The target was a WD40 repeat domain-containing protein from Suillus luteus: MSQLIPSTTPIRTFEDREGKVMTVAIFPNRPRMVTGSDDKTLRLWDLETGVVLKKMEGHCSEVWALAVSRDGRMIASGDFDGQFIAWHGETGESLIT

The starting antibody Fv, with its heavy chain (HC) and light chain (LC) each numbered sequentially, was: VH: QVQLVQSGAEVKKPGASVKVSCKASGFTSNKEFIHWVRQAPGQRLEWMGWILLPYDFEIYDAKFQGRVTITRDTSASTAYMELSSLRSEDTAVYYCARSTVSLLAFDVWGQGTLVTVSS VL: DIVMTQSPDSLAVSLGERATINCKSSQSLLSSKSNKKLLAWYQQKPGQPPKLLIYWLSTRASGVPDRFSGSGSGTDFTLTISSLQAEDVAVYYCKQGVVYTTFGGGTKVEIK

Folding the sequences together gives this model.
Amino acid sequence: MSQLIPSTTPIRTFEDREGKVMTVAIFPNRPRMVTGSDDKTLRLWDLETGVVLKKMEGHCSEVWALAVSRDGRMIASGDFDGQFIAWHGETGESLIT
Amino acid sequence: QVQLVQSGAEVKKPGASVKVSCKASGFTSNKEFIHWVRQAPGQRLEWMGWILLPYDFEIYDAKFQGRVTITRDTSASTAYMELSSLRSEDTAVYYCARSTVSLLAFDVWGQGTLVTVSS
Amino acid sequence: DIVMTQSPDSLAVSLGERATINCKSSQSLLSSKSNKKLLAWYQQKPGQPPKLLIYWLSTRASGVPDRFSGSGSGTDFTLTISSLQAEDVAVYYCKQGVVYTTFGGGTKVEIK
């Protein structure tokens, strides 16, 4: 399920005002998930507490494609613009080469 | 120019594993995908997964999750696809193909590797 | 899961005539900004690997003759060969994907 449990107003504000969750990926090895939104952001969630660990920005369009690597160390995301971004699974920061 | 050269044809028995190599040359970016796509005789193209070079970051189609492993060598010039617990329906030509983060289409393809699984 | 469905499975067309190949996605591939980057077409001749034909919905890959064109919106996409040539006998595949990739089932084009 499916209930995102924001601990405070900030999460409710984003969910209610800015975007609808388009896609979800569950981490394979910890109580964590990542969501992609039509507000062009991803959110990294702690499933034990229900808090957002990181709001992940960089996409230019709705984030509809999402995957977490088998070891949980990386996140792949895609938007309807066809933009691909890779992110660190622990921090939610984008990969810079 | 970018080229992908694959290892030669393989004949395997059911239950065995196969590891196909895909050597890349002419790559100009560190953010290039190597995809694996197979095609059974007379059948459609079937995407298996990718690895994002030069990282050890790979994603698999759910159909192959648990049986396929995509890896790379230390230099990141060669990608590998290993398929385990082979069955006769795994008989196919296996292709590697390149895309980039800026161009998602598969613009360079390897020549294909026939893997035959028979008892 | 996005399913890509091609029609027809095979098509016989006289030389110099128009061939039309359809591809339908189970979900819309275009954003509210009408971005086209998700769709590509591939040509595969017997015994050869596939070759990129069209990317970003309608952009021809290098060296592809302008008799090939791609179009579409939402869930419905079309590859058109305006004047079929002998060398165009092949199987044509549509494809979508940014993280996960899905191919259509292919359309075999033959000379009538």

All structures and effects on binding described here were a model's predictions, plausible but never measured.

The first mutant combined HC Y55N, F57W and V101A with LC K33L. HC Y55 had grazed target M74 and L95, HC F57 lay against target S69, M74, I75, A76 and A86, HC V101 met target F84, and LC K33 sat near the like-charged target K40. Predicted binding was far weaker. No reliable pose emerged, leaving the cause unclear.

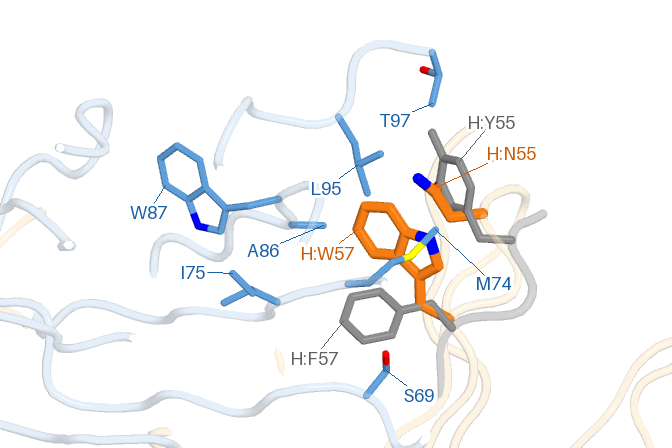
HC F57W and Y55N overlaid on the baseline pose near target M74, I75 and L95, with old side chains gray, new ones orange and target residues blue. Only one of the repeated predictions is pictured each time, with dashes for its possible hydrogen bonds; a bond that most other predictions lack is treated as absent in the text.

LC K37Y and L38V changed a lysine resting on target D81 and a leucine touching target W64 and G82. This mutant was predicted to bind much more weakly than the baseline, still the starting design. LC Y37 found no lasting partner and LC V38 moved onto target D81. The pose shifted, and losing the contacts of HC L52 and V101 with target F84 may have outweighed new polar bonds elsewhere.

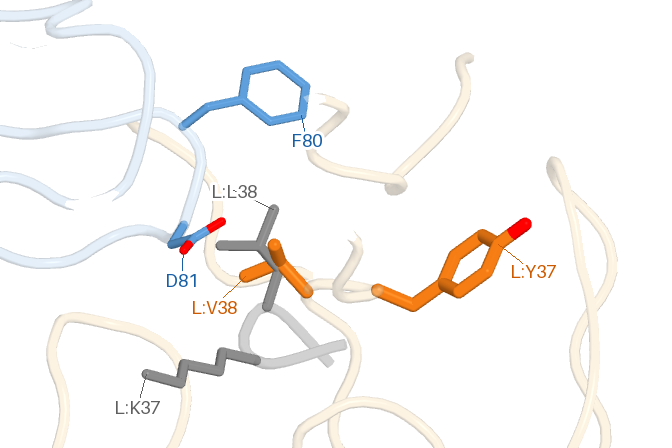
LC L38V and K37Y near target F80 and D81, with the baseline overlaid on the new pose.

Next, LC L38M replaced the same leucine, while LC Y100F removed the hydroxyl from a ring lying on target A67. The model predicted far weaker binding. It could not place the antibody with confidence, so no contacts explained the cost of these conservative changes.

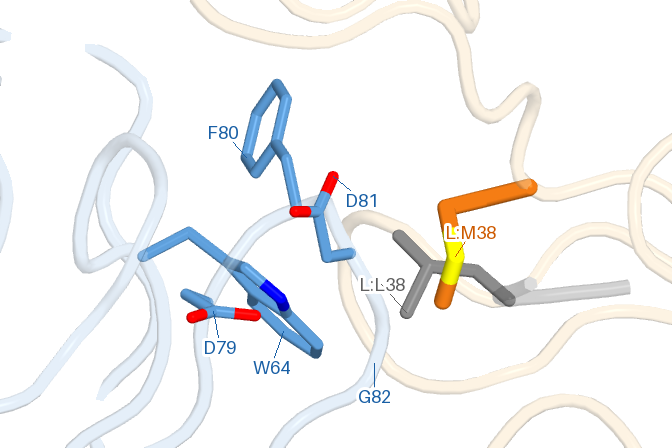
LC L38M beside target W64, D81 and G82.

HC S102T altered a residue with no stable target contact, and LC S31G removed a side chain resting on target F80. The pair was predicted to bind more tightly and became the baseline. HC T102 remained unengaged and LC G31 only brushed target E62 and F80, but LC S32 gained a backbone hydrogen bond to target E62. Glycine may have let the loop adjust, although neither mutation was tested alone.

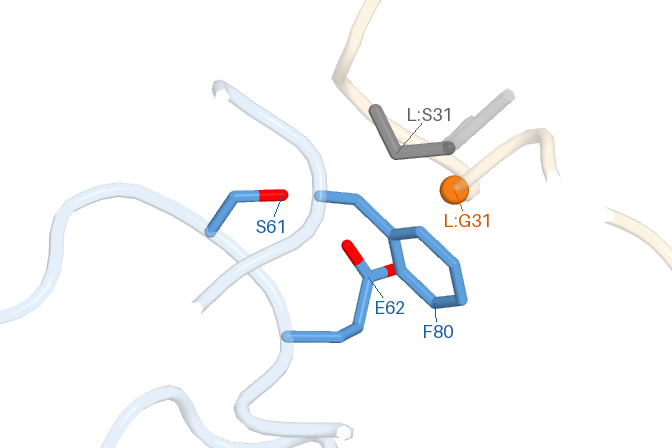
LC S31G near target S61, E62 and F80.

HC L52V and V101A came with LC G31Q and Y100S. HC L52 had pressed on target F84 and LC Y100 on target A67, while HC V101 skimmed target G82 and F84, and LC G31 target E62 and F80. Binding was predicted to be much weaker, with no dependable pose. Shrinking several side chains around the hydrophobic patch plausibly left it poorly covered.

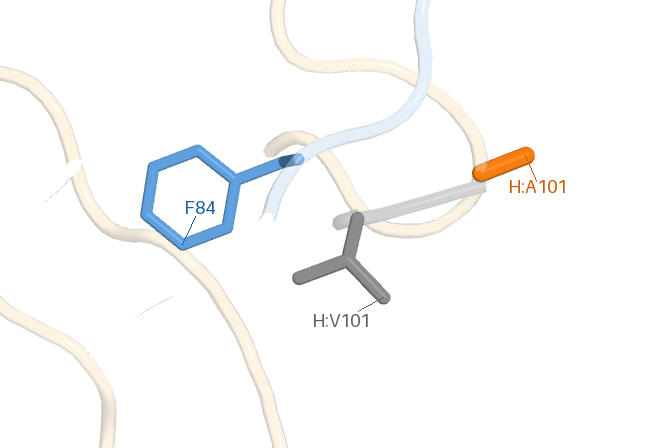
HC V101A overlaid on the baseline pose beside target F84.

Another mutant carried HC L52Y and E58N with LC G31F and V99F. Besides revisiting HC L52 and LC G31, it changed HC E58, at the edge of target S69 and R70, and LC V99, nestled among target A65, A76, S77 and F84. It was predicted to bind far more weakly. In a shifted pose, HC Y52 kept target F84, LC F31 reached target T23, and LC F99 spread onto target L66 and A67. The added rings may have displaced HC W50 and F57, which both lost some packing.

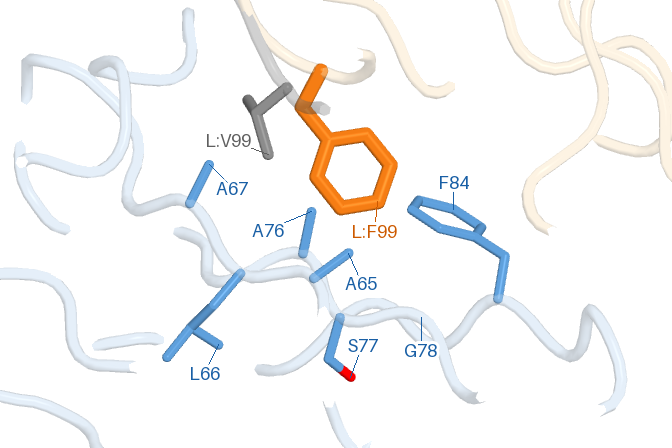
LC V99F among target A65, L66, A67 and F84, with the baseline overlaid on the new pose.

HC E58D shortened the acid bordering target S69 and R70, and LC K37R exchanged a lysine that now lacked a steady partner. Predicted binding was essentially unchanged, and the baseline stayed. HC D58 only grazed target S69 and LC R37 remained free, consistent with mild, charge-preserving changes at the rim.

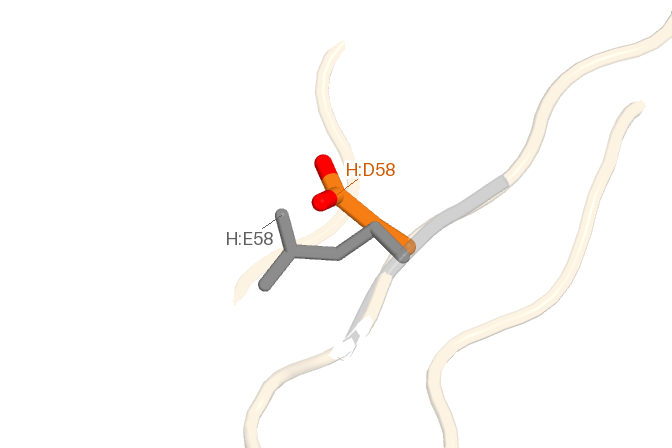
HC E58D, with no target residue near enough to draw.

HC L52A and I59L were joined by LC S28Q and Q96M. HC L52 had covered target F84, and HC I59 target A67 and V68; LC S28 and Q96 lightly touched target F80 and W64, respectively. Much weaker binding was predicted. HC L59 kept only target A67, and the other new residues had no steady contacts. Lost hydrophobic packing on the target's strands was a likely contributor.

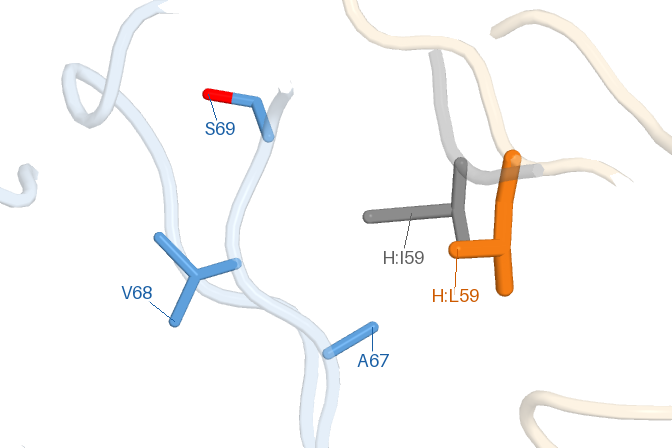
HC I59L against target A67, V68 and S69.

HC I59S put a small polar residue in place of the isoleucine on target A67 and V68, while LC G31S restored serine beside target E62 and F80. This pair was predicted to bind far more weakly. LC S31 hydrogen-bonded to target E62, but HC S59 lost contact, and the pose shifted as HC F57 moved onto target A67 and V68. The isoleucine had probably helped seat its loop.

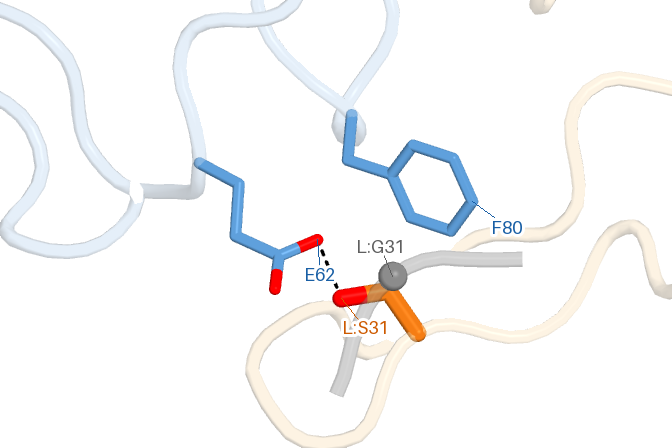
LC G31S beside target E62 and F80.

The next mutant combined HC K31P and Y55F with LC S32R and L38R. HC K31 had brushed target T97, HC Y55 lay on target L95, LC S32 hydrogen-bonded to target E62, and LC L38 touched target G82. The prediction was for much weaker binding, without a trustworthy pose. Proline may have strained its loop, or the arginines may have been too bulky.

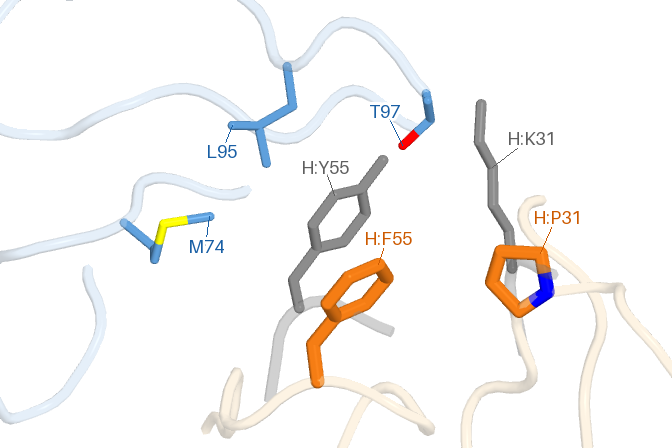
HC Y55F and K31P overlaid on the baseline pose near target M74, L95 and T97.

HC L103R accompanied LC L30S, K37R and L38V. HC L103 and LC K37 had no stable partners, LC L30 grazed target F80, and LC L38 rested on target G82. Predicted to bind more tightly, this mutant became the baseline. HC R103 stayed free, the new LC residues only brushed target W64, F80, D81 and G82, and HC K31 gained packing on target I96. These modest changes did not clearly explain the gain.

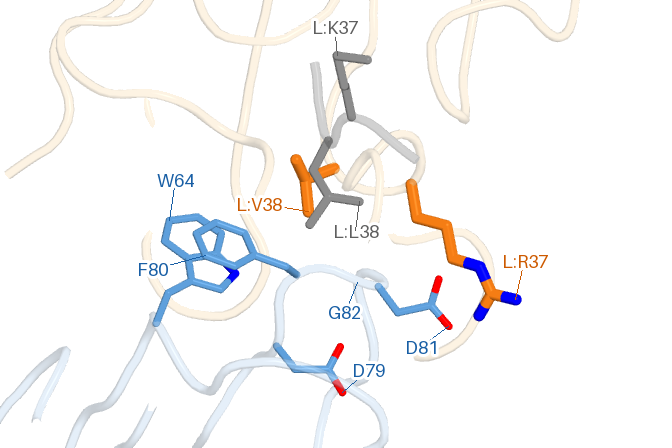
LC L38V and K37R near target W64, D81 and G82.

LC K33R and V99W changed a lysine now lying on target D81 and the valine among target A65, A76, S77 and F84. Predicted binding weakened sharply, and no reliable pose was found. As with phenylalanine earlier, a large ring at LC 99 probably overfilled a site suited to valine.

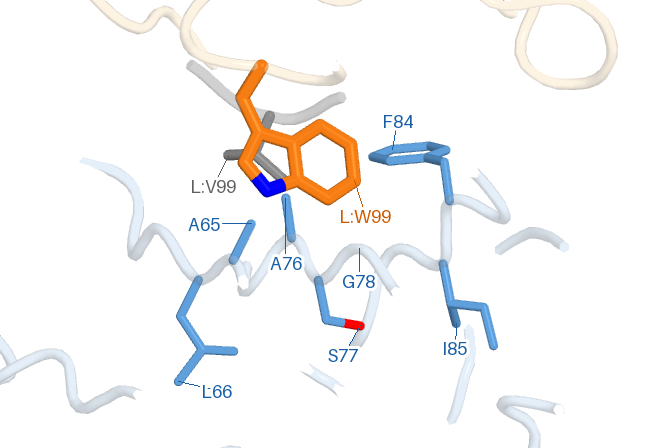
LC V99W among target A65, A76, S77 and F84.

HC F57W and I59Y enlarged the phenylalanine spanning target S69, M74, I75, A76 and A86 and the isoleucine on target A67. The mutant was predicted to bind much more weakly. The new rings kept most of those contacts, but HC W50 lost target A76, and HC Y60 and V68 lost target R70. The extra bulk seemed to push neighboring residues away.

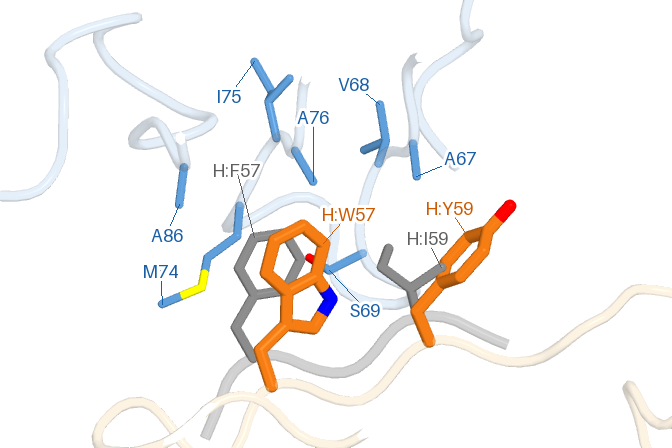
HC F57W and I59Y against target A67, S69, M74 and A76.

HC F33L, E58D and L104G were tried with LC S30H. HC F33 had packed against target F84 and HC L104 against target G82, while HC E58 skimmed target S69 and R70, and LC S30 target F80. Tighter binding was predicted, and all these mutations entered the baseline. HC L33 kept target F84, HC D58 formed a salt bridge with target R70, and LC H30 stayed peripheral. Backbone-to-backbone hydrogen bonds now joined HC R103 and G104 to target G82, and HC V101 to target F84. Removing the leucine side chain may have let CDR-H3 approach that strand, though no mutation was isolated.

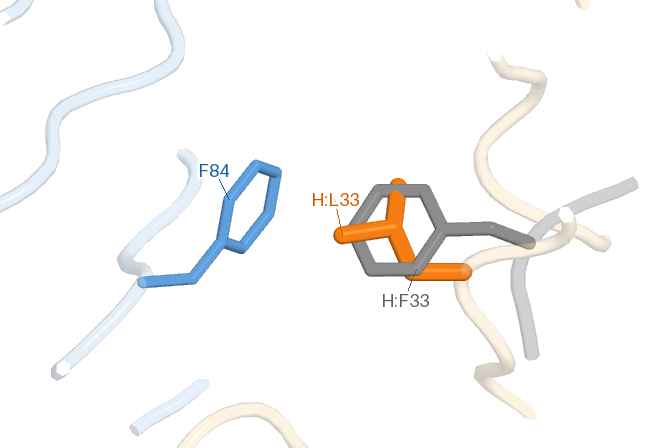
HC F33L beside target F84.

HC F57M was combined with LC L29F, G31N and K33F. HC F57 had covered target S69, M74, I75 and A76, and LC L29 and G31 both brushed target F80. LC K33 now formed a salt bridge with target D38 and lay against target K40 and E62. This mutant was predicted to bind far more weakly. Its pose was uncertain, but phenylalanine at LC 33 could not have preserved the charge pairing.

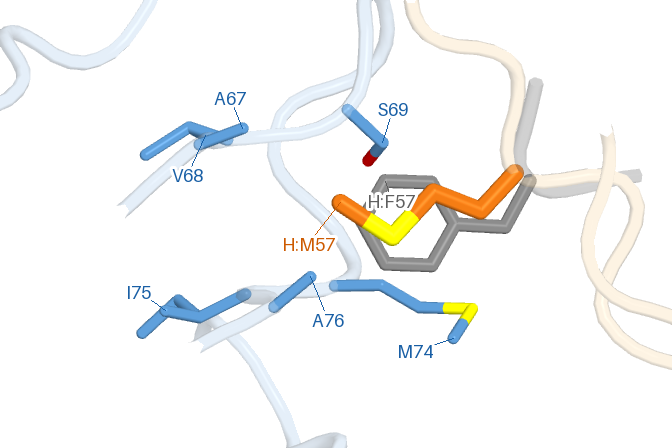
HC F57M near target S69, M74, I75 and A76.

HC F57M then replaced the same ring alongside HC D56S, at a position with no steady target contact. The model predicted weaker binding. Methionine reached the same target residues, yet HC R103 and G104 lost their bonds to target G82, and LC K33 its salt bridge. A flexible chain may have braced the interface less well than phenylalanine, although HC D56S could also have contributed.

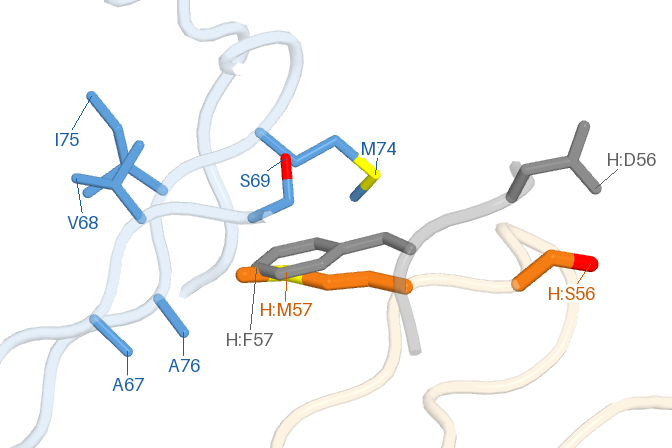
HC F57M and D56S near target S69, M74, I75 and A76.

HC D58S removed the acid paired with target R70, and LC N35W changed a residue whose backbone hydrogen-bonded to target D81. Together they were predicted to bind more weakly. HC S58 had no lasting contact, LC W35 merely grazed target F80, and the CDR-H3 bonds to target G82 disappeared. New packing elsewhere apparently did not repay the lost polar interactions.

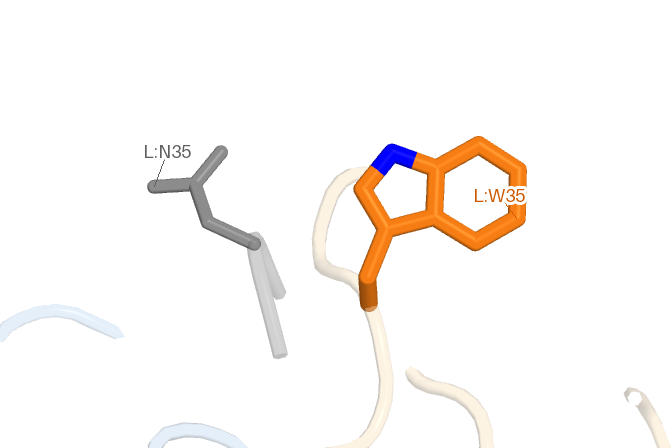
LC N35W, with the baseline overlaid on the new pose and no target residue near enough to draw.

LC G31S and V38L restored starting residues where glycine skimmed target E62 and F80 and valine lay on target F80, D81 and G82. Predicted binding was about the same, so the baseline was kept. LC S31 gained a hydrogen bond to target E62 and packing on target F80, while LC L38 kept only target G82 and LC K33 lost its salt bridge. Gains and losses may have cancelled.

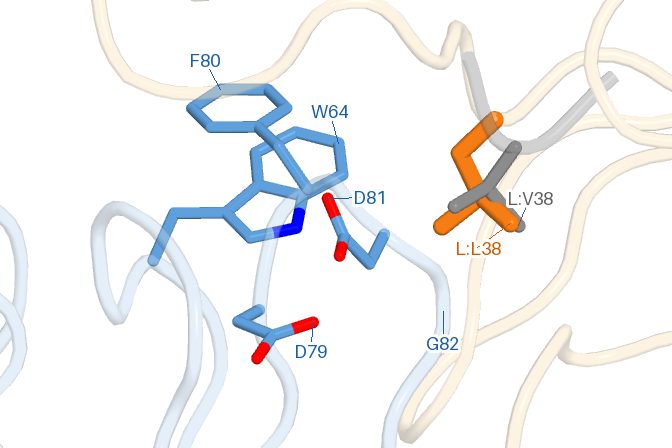
LC V38L near target W64, F80, D81 and G82.

The best design carried HC F33L, E58D, S102T, L103R and L104G with LC L30H, S31G, K37R and L38V. It had a confidently modelled interface and was predicted to bind far more tightly than the start.

Its sequence was: VH: QVQLVQSGAEVKKPGASVKVSCKASGFTSNKELIHWVRQAPGQRLEWMGWILLPYDFDIYDAKFQGRVTITRDTSASTAYMELSSLRSEDTAVYYCARSTVTRGAFDVWGQGTLVTVSS VL: DIVMTQSPDSLAVSLGERATINCKSSQSLHGSKSNKRVLAWYQQKPGQPPKLLIYWLSTRASGVPDRFSGSGSGTDFTLTISSLQAEDVAVYYCKQGVVYTTFGGGTKVEIK

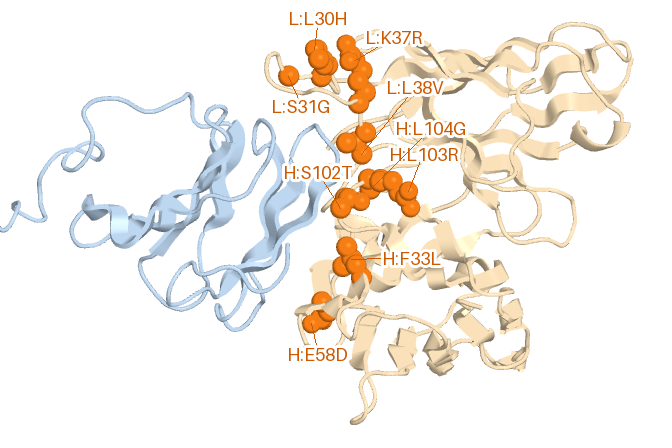
The final complex, with the target pale blue, the binder pale orange and side chains differing from the start as orange spheres.

Overall, the predictions favored closely fitted hydrophobic side chains on the target's strands. HC L33, W50, L52 and V101 and LC V98 and V99 surrounded target F84, HC F57 covered target M74 to A76, and HC I59 and LC Y100 met target A67. Around this core they favored polar contacts: aspartate at HC 58 for target R70, lysine at LC 33 for target D38, and a CDR-L1 backbone able to reach target E62 and D81. Glycine at HC 104 accompanied close backbone pairing with target G82 and F84.

The predictions disfavored mutants with aromatic residues at LC 99, uncharged residues at HC 58 or LC 33, or replacements of HC L52, F57 or I59 or LC Y100. Glycine or serine at LC 31 and valine or leucine at LC 38 could be accommodated, depending on the accompanying residues. Because every mutant carried more than one mutation, these preferences remained inferences from combinations.